Interviewer: The target is the protein component of ribonuclease P from Alcanivoracaceae: MSDTAPDFRFRRENRLLTPADFQRVFDQARYRAGSRHFLFLAIENPLAVHRLGLVIPRKRARRAVDRARVKRQLRESFRHRPDILRGLDVVVLLRGGLSDPDPAELRTEVDDLWDKLLAKRTRA

The starting design is a 94-residue minibinder: MPPTREELVAAARELVEEVEEALRPLRPLVVIVSSTTPWPMVFFPTREAAEAAVRVFEEELRKRDDVRWGVEIQPQEDGTYLVVVELDARGEGQ

Co-folded model of the target and the binder:
């Protein structure tokens, strides 16, 4: 209640941690947005925070540096949207193959997906 | 003729059904079978159980020549281990 400024940190409370939480998102996803490389699935949560879970298979990004880069981009874009994502549990799957991705293209793709996902939430 | 997304989803469901007995002694925490993606996901409490599950999935998947597949483990921050199985259309490059 005393915190009036956006909190941009990626804290433990912003992480989708438990198997039951992942199952709930996959079973009950209300919002879905896809792109060449990613699938975003989301459902409302009863919390005052937004939570992110990632599924990044090695087959889709074989180098460890590429997987780390993807994870960082997803986490960065997520943590900087605390107000508009508030109350969502989101799972992101890397479904398209990546090798040495261009950072600017990756950022644009991810930002567009957040916009698509939120547009569906507004209409719901 | 490559399989459709719907056929891949059905194949993923069948795969989980086929391995259910072999997975039971490994004590999976949660089994996720999506109606829209051909990606079975199974959480385990230990790396050893997840590694055994990988072998179970791989043994069953090696019997198939109609799909491309991958199986791997993603360690989770809560100390559990996610086994991700993915099915994809045969004949796609890479």
């Amino acid at each position: 209640m005393s915190d009036t400024a956006p909190d941009f940190r990626f804290r433990r409370e912003n992480r989708l941690l438990t198997p039951a939480d992942f199952q709930r998102v996959f079973d009950q996803a209300r919002y879905r947005a896809g792109s060449r490389h990613f699938l975003f699935l989301a459902i409302e949560n009863p919390l005052a925070v937004h939570r992110l879970g990632l599924v990044i298979p090695r087959k889709r990004a074989r180098r460890a540096v590429d997987r780390a880069r993807v994870k960082r981009q997803l986490r960065e874009s997520f943590r900087h949207r605390p107000d508009i994502l508030r109350g969502l549990d989101v799972v992101v799957l890397l479904r398209g193959g990546l090798s040495d991705p261009d950072p600017a293209e990756l950022r644009t793709e991810v930002d567009d997906l957040w916009d698509k996902l939120l547009a569906k939430r507004t209409r719901a | 003729m490559p399989p459709t997304r719907e056929e891949l989803v059905a194949a993923a469901r069948e795969l989980v059904e086929e391995v259910e007995e072999a997975l039971r002694p490994l004590r999976p925490l949660v089994v996720i079978v999506s109606s829209t993606t051909p990606w079975p996901m199974v959480f385990f409490p230990t790396r050893e159980a997840a590694e055994a599950a990988v072998r179970v999935f791989e043994e069953e998947l090696r019997k198939r020549d109609d799909v491309r597949w991958g199986v791997e483990i993603q360690p989770q921050e809560d100390g559990t281990y996610l086994v991700v199985v993915e099915l994809d259309a045969r004949g796609e490059g890479q």

How does it sit?

Designer: All structures and binding effects here are computed predictions, not measurements. The binder lays four strands against the target. Its V30, I32, M41 and F43 cover a target helix bearing P19, F22, Q23 and F26. Its third strand hydrogen-bonds to the target backbone at L54, I56 and R58, while its E86 and D88 pair with target R60.

Interviewer: What do L29→R and F43→I do together?

Designer: Predicted affinity falls steeply. In the starting design, binder L29 grazes target P19, and binder F43 rests on target P19 and F22. The variant cannot be placed reliably on the target, so there are no new contacts to interpret, and neither substitution can be blamed alone.

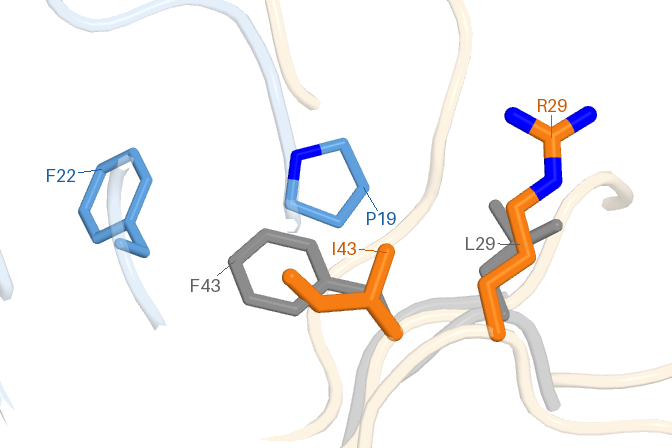
F43→I and L29→R near target P19 and F22, with old side chains gray, new ones orange and target residues blue. Throughout, dashed lines are the polar contacts of just the one model drawn; some don't hold up in repeat predictions, and the text doesn't count them.

Interviewer: And Q76→M, on the third strand?

Designer: This design is predicted to bind far better and becomes the incumbent. Glutamine hardly reaches target F22, whereas methionine packs against it, and binder L82 gains contact with target V55. A long, flexible side chain probably fills the space beside that ring more fully.

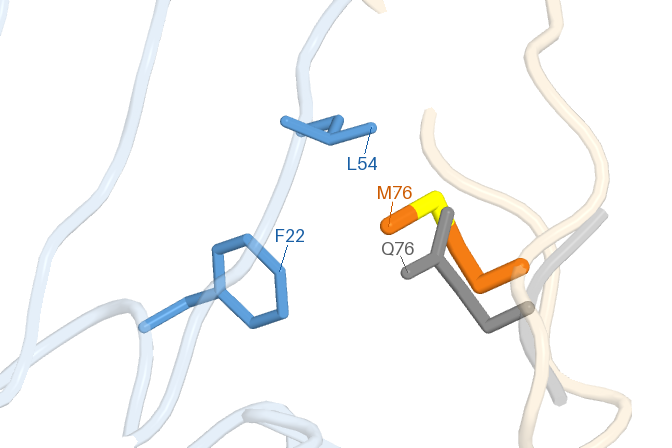
Q76→M beside target F22 and L54.

Interviewer: How does V30→Y fare on the first strand?

Designer: The modelled interaction gets much weaker. Valine sits against target P19 and Q23. Tyrosine keeps both, adds target A20 and hydrogen-bonds to Q23, while binder D78 loses target L17. These contacts don't explain so large a drop, though the ring may be too bulky against the helix.

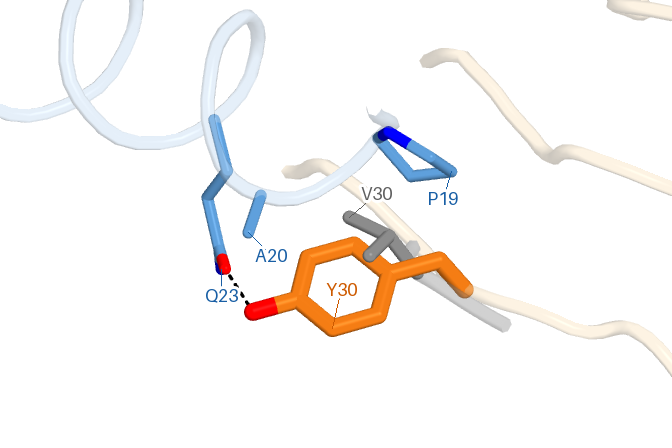
V30→Y with target P19, A20 and Q23.

Interviewer: What about T37→I, in the loop after that strand?

Designer: Predicted affinity rises, and I37 joins M76 in the incumbent. Threonine only brushes target L39 and L93, but isoleucine settles against target F26 and L39. Exchanging a hydroxyl for more hydrocarbon plausibly suits this nonpolar patch.

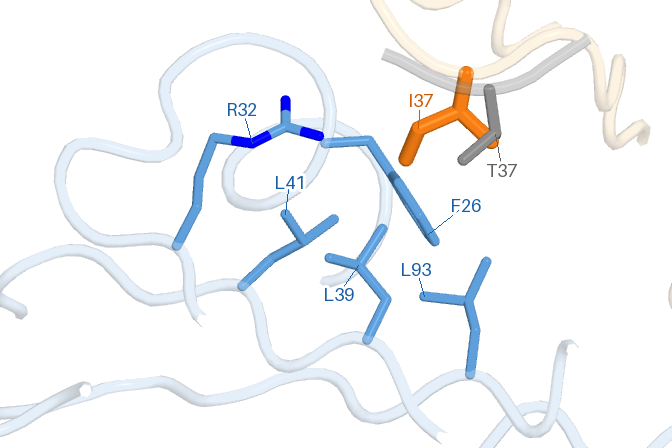
T37→I among target F26, R32, L39, L41 and L93.

Interviewer: Suppose W39→Y comes with I73→V?

Designer: The pair is predicted to weaken binding. The binder's loop tryptophan spans target P57, L93 and R95, while the smaller tyrosine reaches only L93. On the third strand, position 73 loses its backbone hydrogen bond to target R58. Either loss could matter.

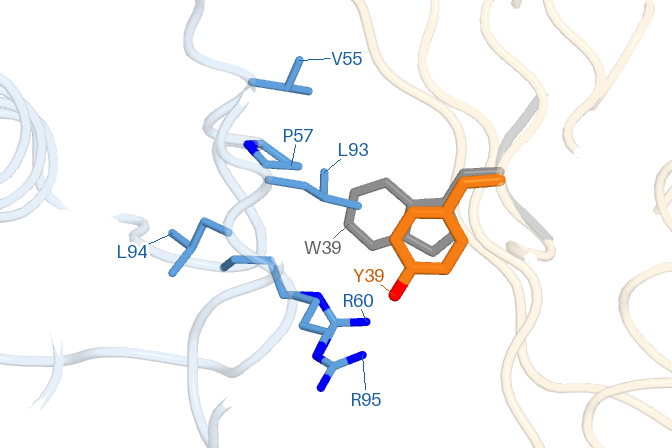
W39→Y with target residues including P57, L93 and R95.

Interviewer: What happens with I37→Y and M41→E?

Designer: That design is predicted to bind far worse. In the incumbent, I37 contacts target F26 and L39, and M41, on the second strand, contacts target F26 and V55. No dependable arrangement emerges for the variant. Burying a charge on this greasy surface could be costly, as could crowding it with tyrosine, but the effects aren't separated.

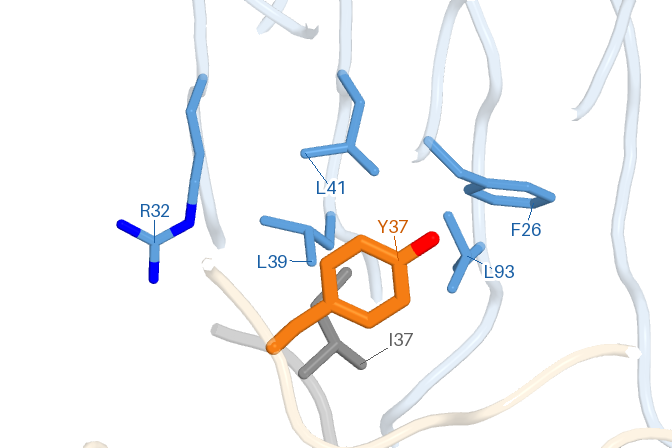
I37→Y near target F26, R32, L39, L41 and L93.

Interviewer: And T36→Q combined with E86→M?

Designer: The modelled interaction gets stronger, so both carry forward. In the loop, glutamine keeps threonine's hydrogen bond to target R32 and packs against target L41. On the fourth strand, methionine gives up glutamate's salt bridge to target R60 but lies along target K59 as well as P57. Binder S34 and M41 also gain target F26 and L93, respectively. Broader packing may be the reason, though neither substitution earns the credit alone.

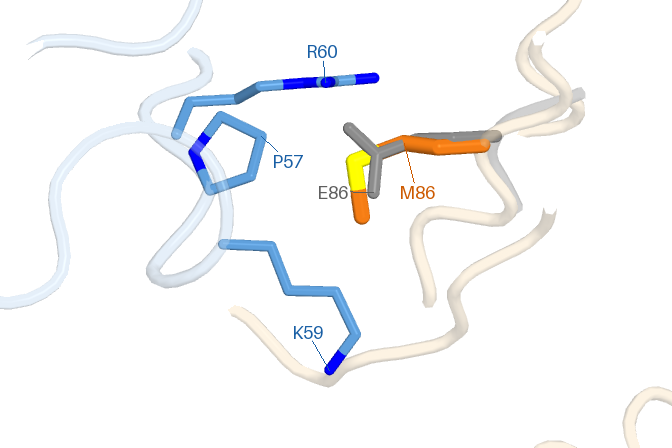
E86→M beside target P57, K59 and R60.

Interviewer: What if M86→E restores the glutamate, alongside D78→G?

Designer: Predicted affinity hardly moves, and the incumbent stays. Glutamate regains the salt bridge to target R60 while still touching P57 and K59, and the loop glycine nearly loses aspartate's contact with target L17. Position 86 may accept either side chain, or the two changes may offset each other.

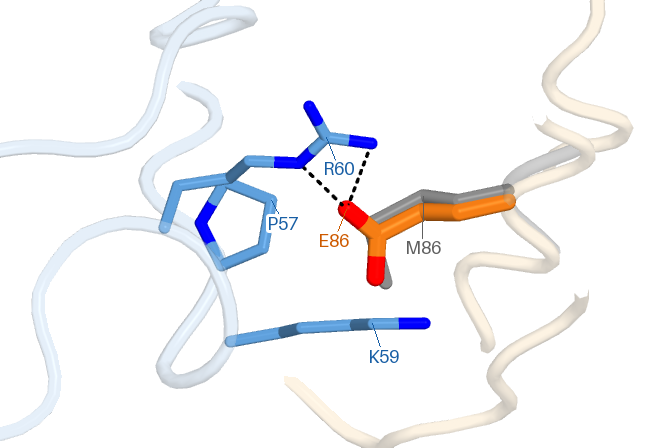
M86→E with target P57, K59 and R60.

Interviewer: How do Q74→L and Y81→F compare with the incumbent?

Designer: They are predicted to bind about equally well. Binder Q74 hydrogen-bonds to the target backbone at L54 and I56, whereas leucine lies against target V55, I56 and P57, so packing may compensate for the lost bonds. Neither ring at binder position 81 makes lasting contact with the target.

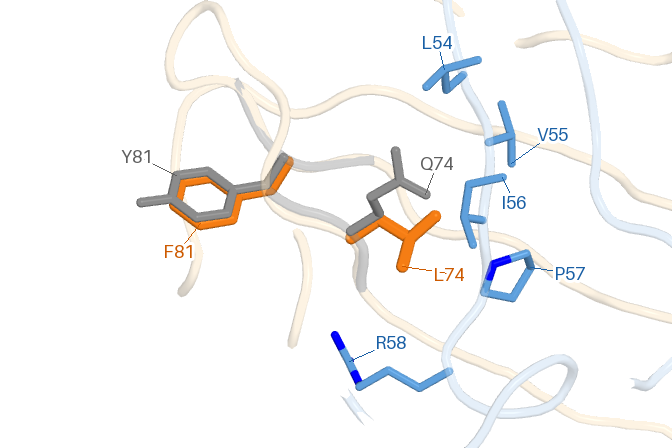
Q74→L and Y81→F with target L54 through R58.

Interviewer: What comes of F43→R with M86→Q?

Designer: Predicted affinity falls sharply. Arginine keeps target P19 and hydrogen-bonds to the backbone of target L17, but abandons F22. Binder S34, Q36 and M41 also lose packing contacts. Glutamine retains methionine's partners and adds a hydrogen bond to target R60, so position 43 is the likelier cause, although this pair doesn't isolate it.

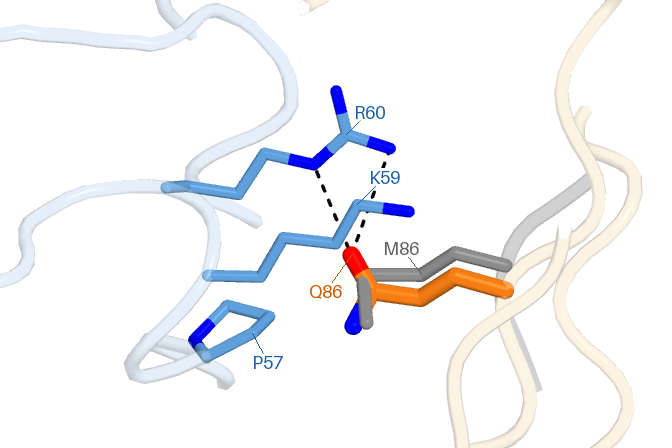
M86→Q near target P57, K59 and R60.

Interviewer: And Q36→H by itself?

Designer: The modelled interaction is essentially unchanged. Histidine keeps glutamine's contact with target L41 and drops the hydrogen bond to target R32, which suggests that this bond contributes little.

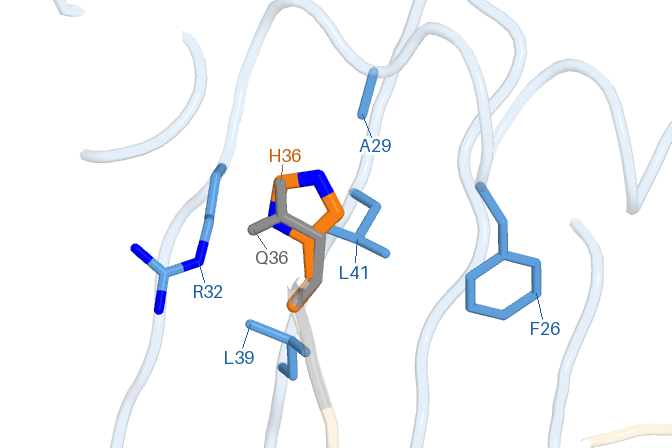
Q36→H among target F26, A29, R32, L39 and L41.

Interviewer: What does M41→L do on the binder's second strand?

Designer: It leaves predicted binding about level. Methionine touches target F26 and L93, and the shorter leucine holds only F26. A nonpolar side chain against that ring appears to be enough.

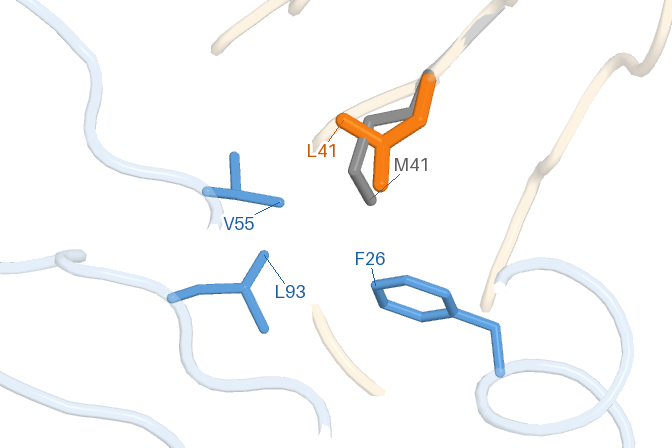
M41→L beside target F26, V55 and L93.

Interviewer: How about Q74→L paired with M76→R?

Designer: No real change in affinity is predicted. Leucine trades glutamine's backbone hydrogen bonds for contact with target P57. Arginine gives up methionine's packing on target F22 but hydrogen-bonds to the backbone of target L54, possibly replacing a bond that Q74 supplies in the incumbent. In this pairing, at least, position 76 need not be nonpolar.

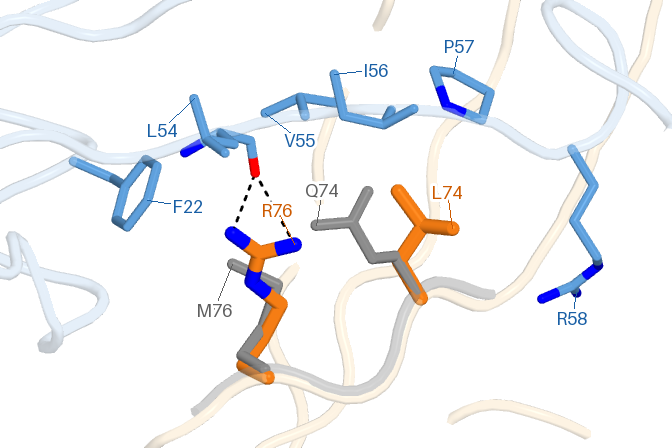
Q74→L and M76→R with target F22 and L54 through R58.

Interviewer: Where does Q36→W land?

Designer: It roughly matches the incumbent in predicted affinity. Tryptophan leans on target R32 instead of hydrogen-bonding to it and keeps target L41, while binder S34 loses target F26. This loop position seems to have room for a large ring without profiting from it.

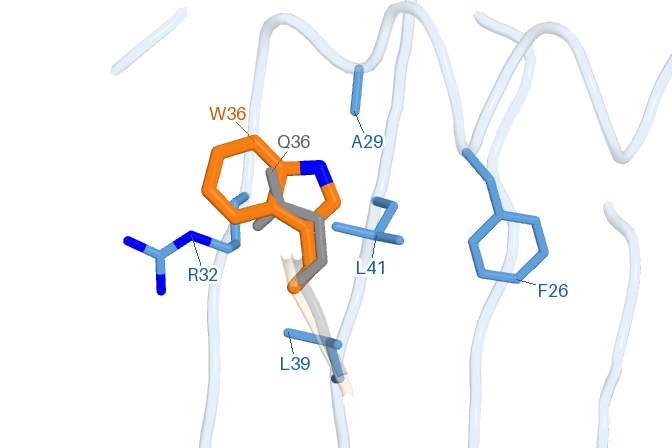
Q36→W near target F26, A29, R32, L39 and L41.

Interviewer: What is the effect of F43→D?

Designer: It is predicted to weaken binding greatly. Aspartate touches target P19 but loses F22, and the binder shifts, with its Q36 leaving target R32 and L41. A short, charged side chain is probably a poor partner for the nonpolar surface that phenylalanine covers.

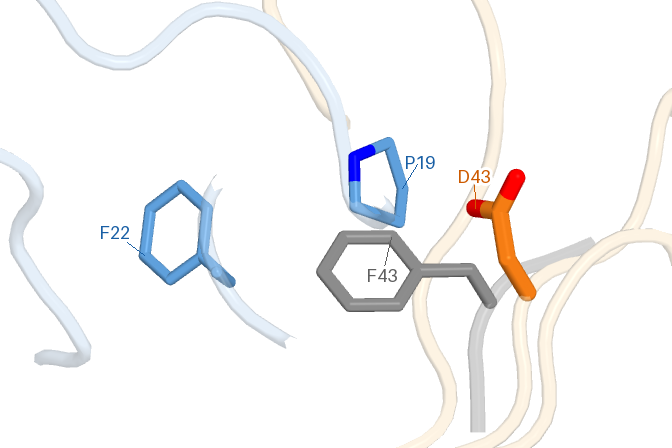
F43→D beside target P19 and F22.

Interviewer: And Q74→Y?

Designer: Modelled binding holds steady. Position 74 still hydrogen-bonds to the target backbone at L54 and I56, and now also packs along L54, V55 and I56, while binder I37 loses target L93. The added packing brings no evident net benefit.

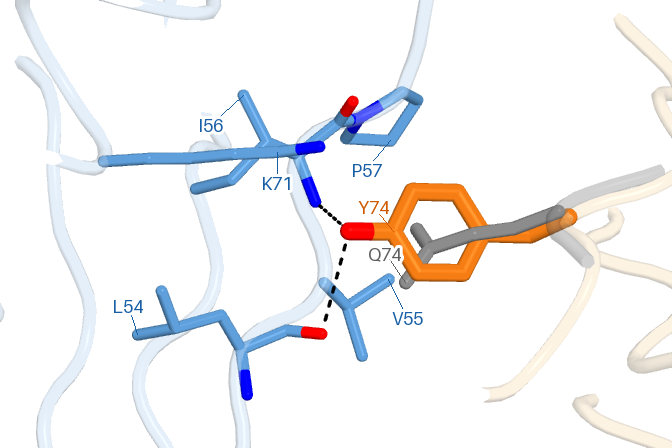
Q74→Y with target L54, V55, I56, P57 and K71.

Interviewer: How does F43→W do?

Designer: This design is predicted to bind about as well as the incumbent. Like phenylalanine, tryptophan covers both target P19 and F22, so the larger aromatic ring apparently does the same job.

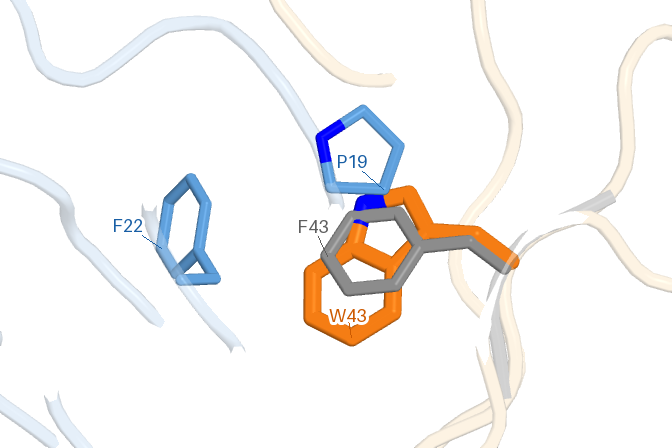
F43→W near target P19 and F22.

Interviewer: What about F43→V?

Designer: The modelled interaction gets weaker. Valine keeps target P19 but falls short of F22, and binder M41 loses target L93. Being nonpolar seems insufficient here without the reach to cover both helix residues.

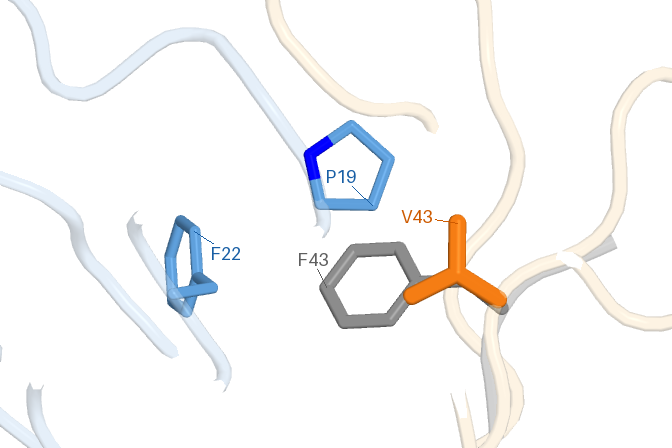
F43→V with target P19 and F22.

Interviewer: Which design stands best overall?

Designer: The incumbent carrying T36→Q, T37→I, Q76→M and E86→M, which is predicted to bind far better than the start and has a confidently modelled interface: MPPTREELVAAARELVEEVEEALRPLRPLVVIVSSQIPWPMVFFPTREAAEAAVRVFEEELRKRDDVRWGVEIQPMEDGTYLVVVMLDARGEGQ

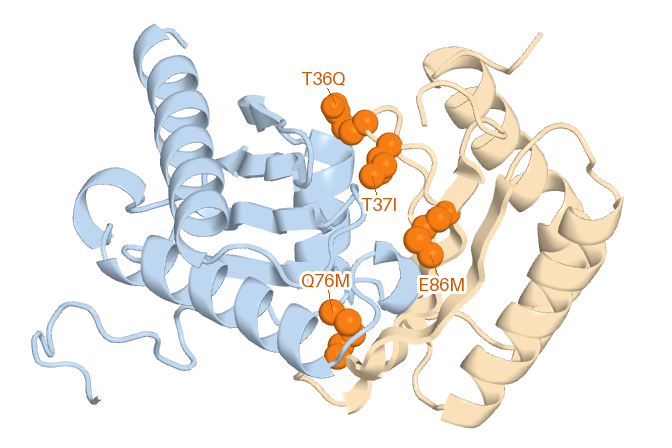
The whole final complex, with the target pale blue, the binder pale orange and the side chains that differ from the start as orange spheres.

Interviewer: What does this target want from a binder?

Designer: The predictions favor well-fitted nonpolar cover over target P19, F22 and F26, extending to target L39 and L93. On the binder, that means phenylalanine or tryptophan at 43, methionine or leucine at 41, isoleucine at 37 and a compact valine at 30. Methionine at 76 is strongly favored over glutamine, although arginine is tolerated there alongside L74.

Other binder positions look more permissive. Glutamine, histidine and tryptophan all serve at 36, each reaching target L41. Position 74 can meet the target strand through hydrogen bonds or packing, and 86 does not appear to need its salt bridge.

The predictions argue against a small or charged side chain at binder position 43 and against tyrosine at 30. Paired substitutions also cast doubt, less directly, on a charge at 41, tyrosine at 37 and a smaller ring at 39. Extra contacts alone do not ensure higher predicted affinity, so the side chain's size and chemistry should match the patch it faces.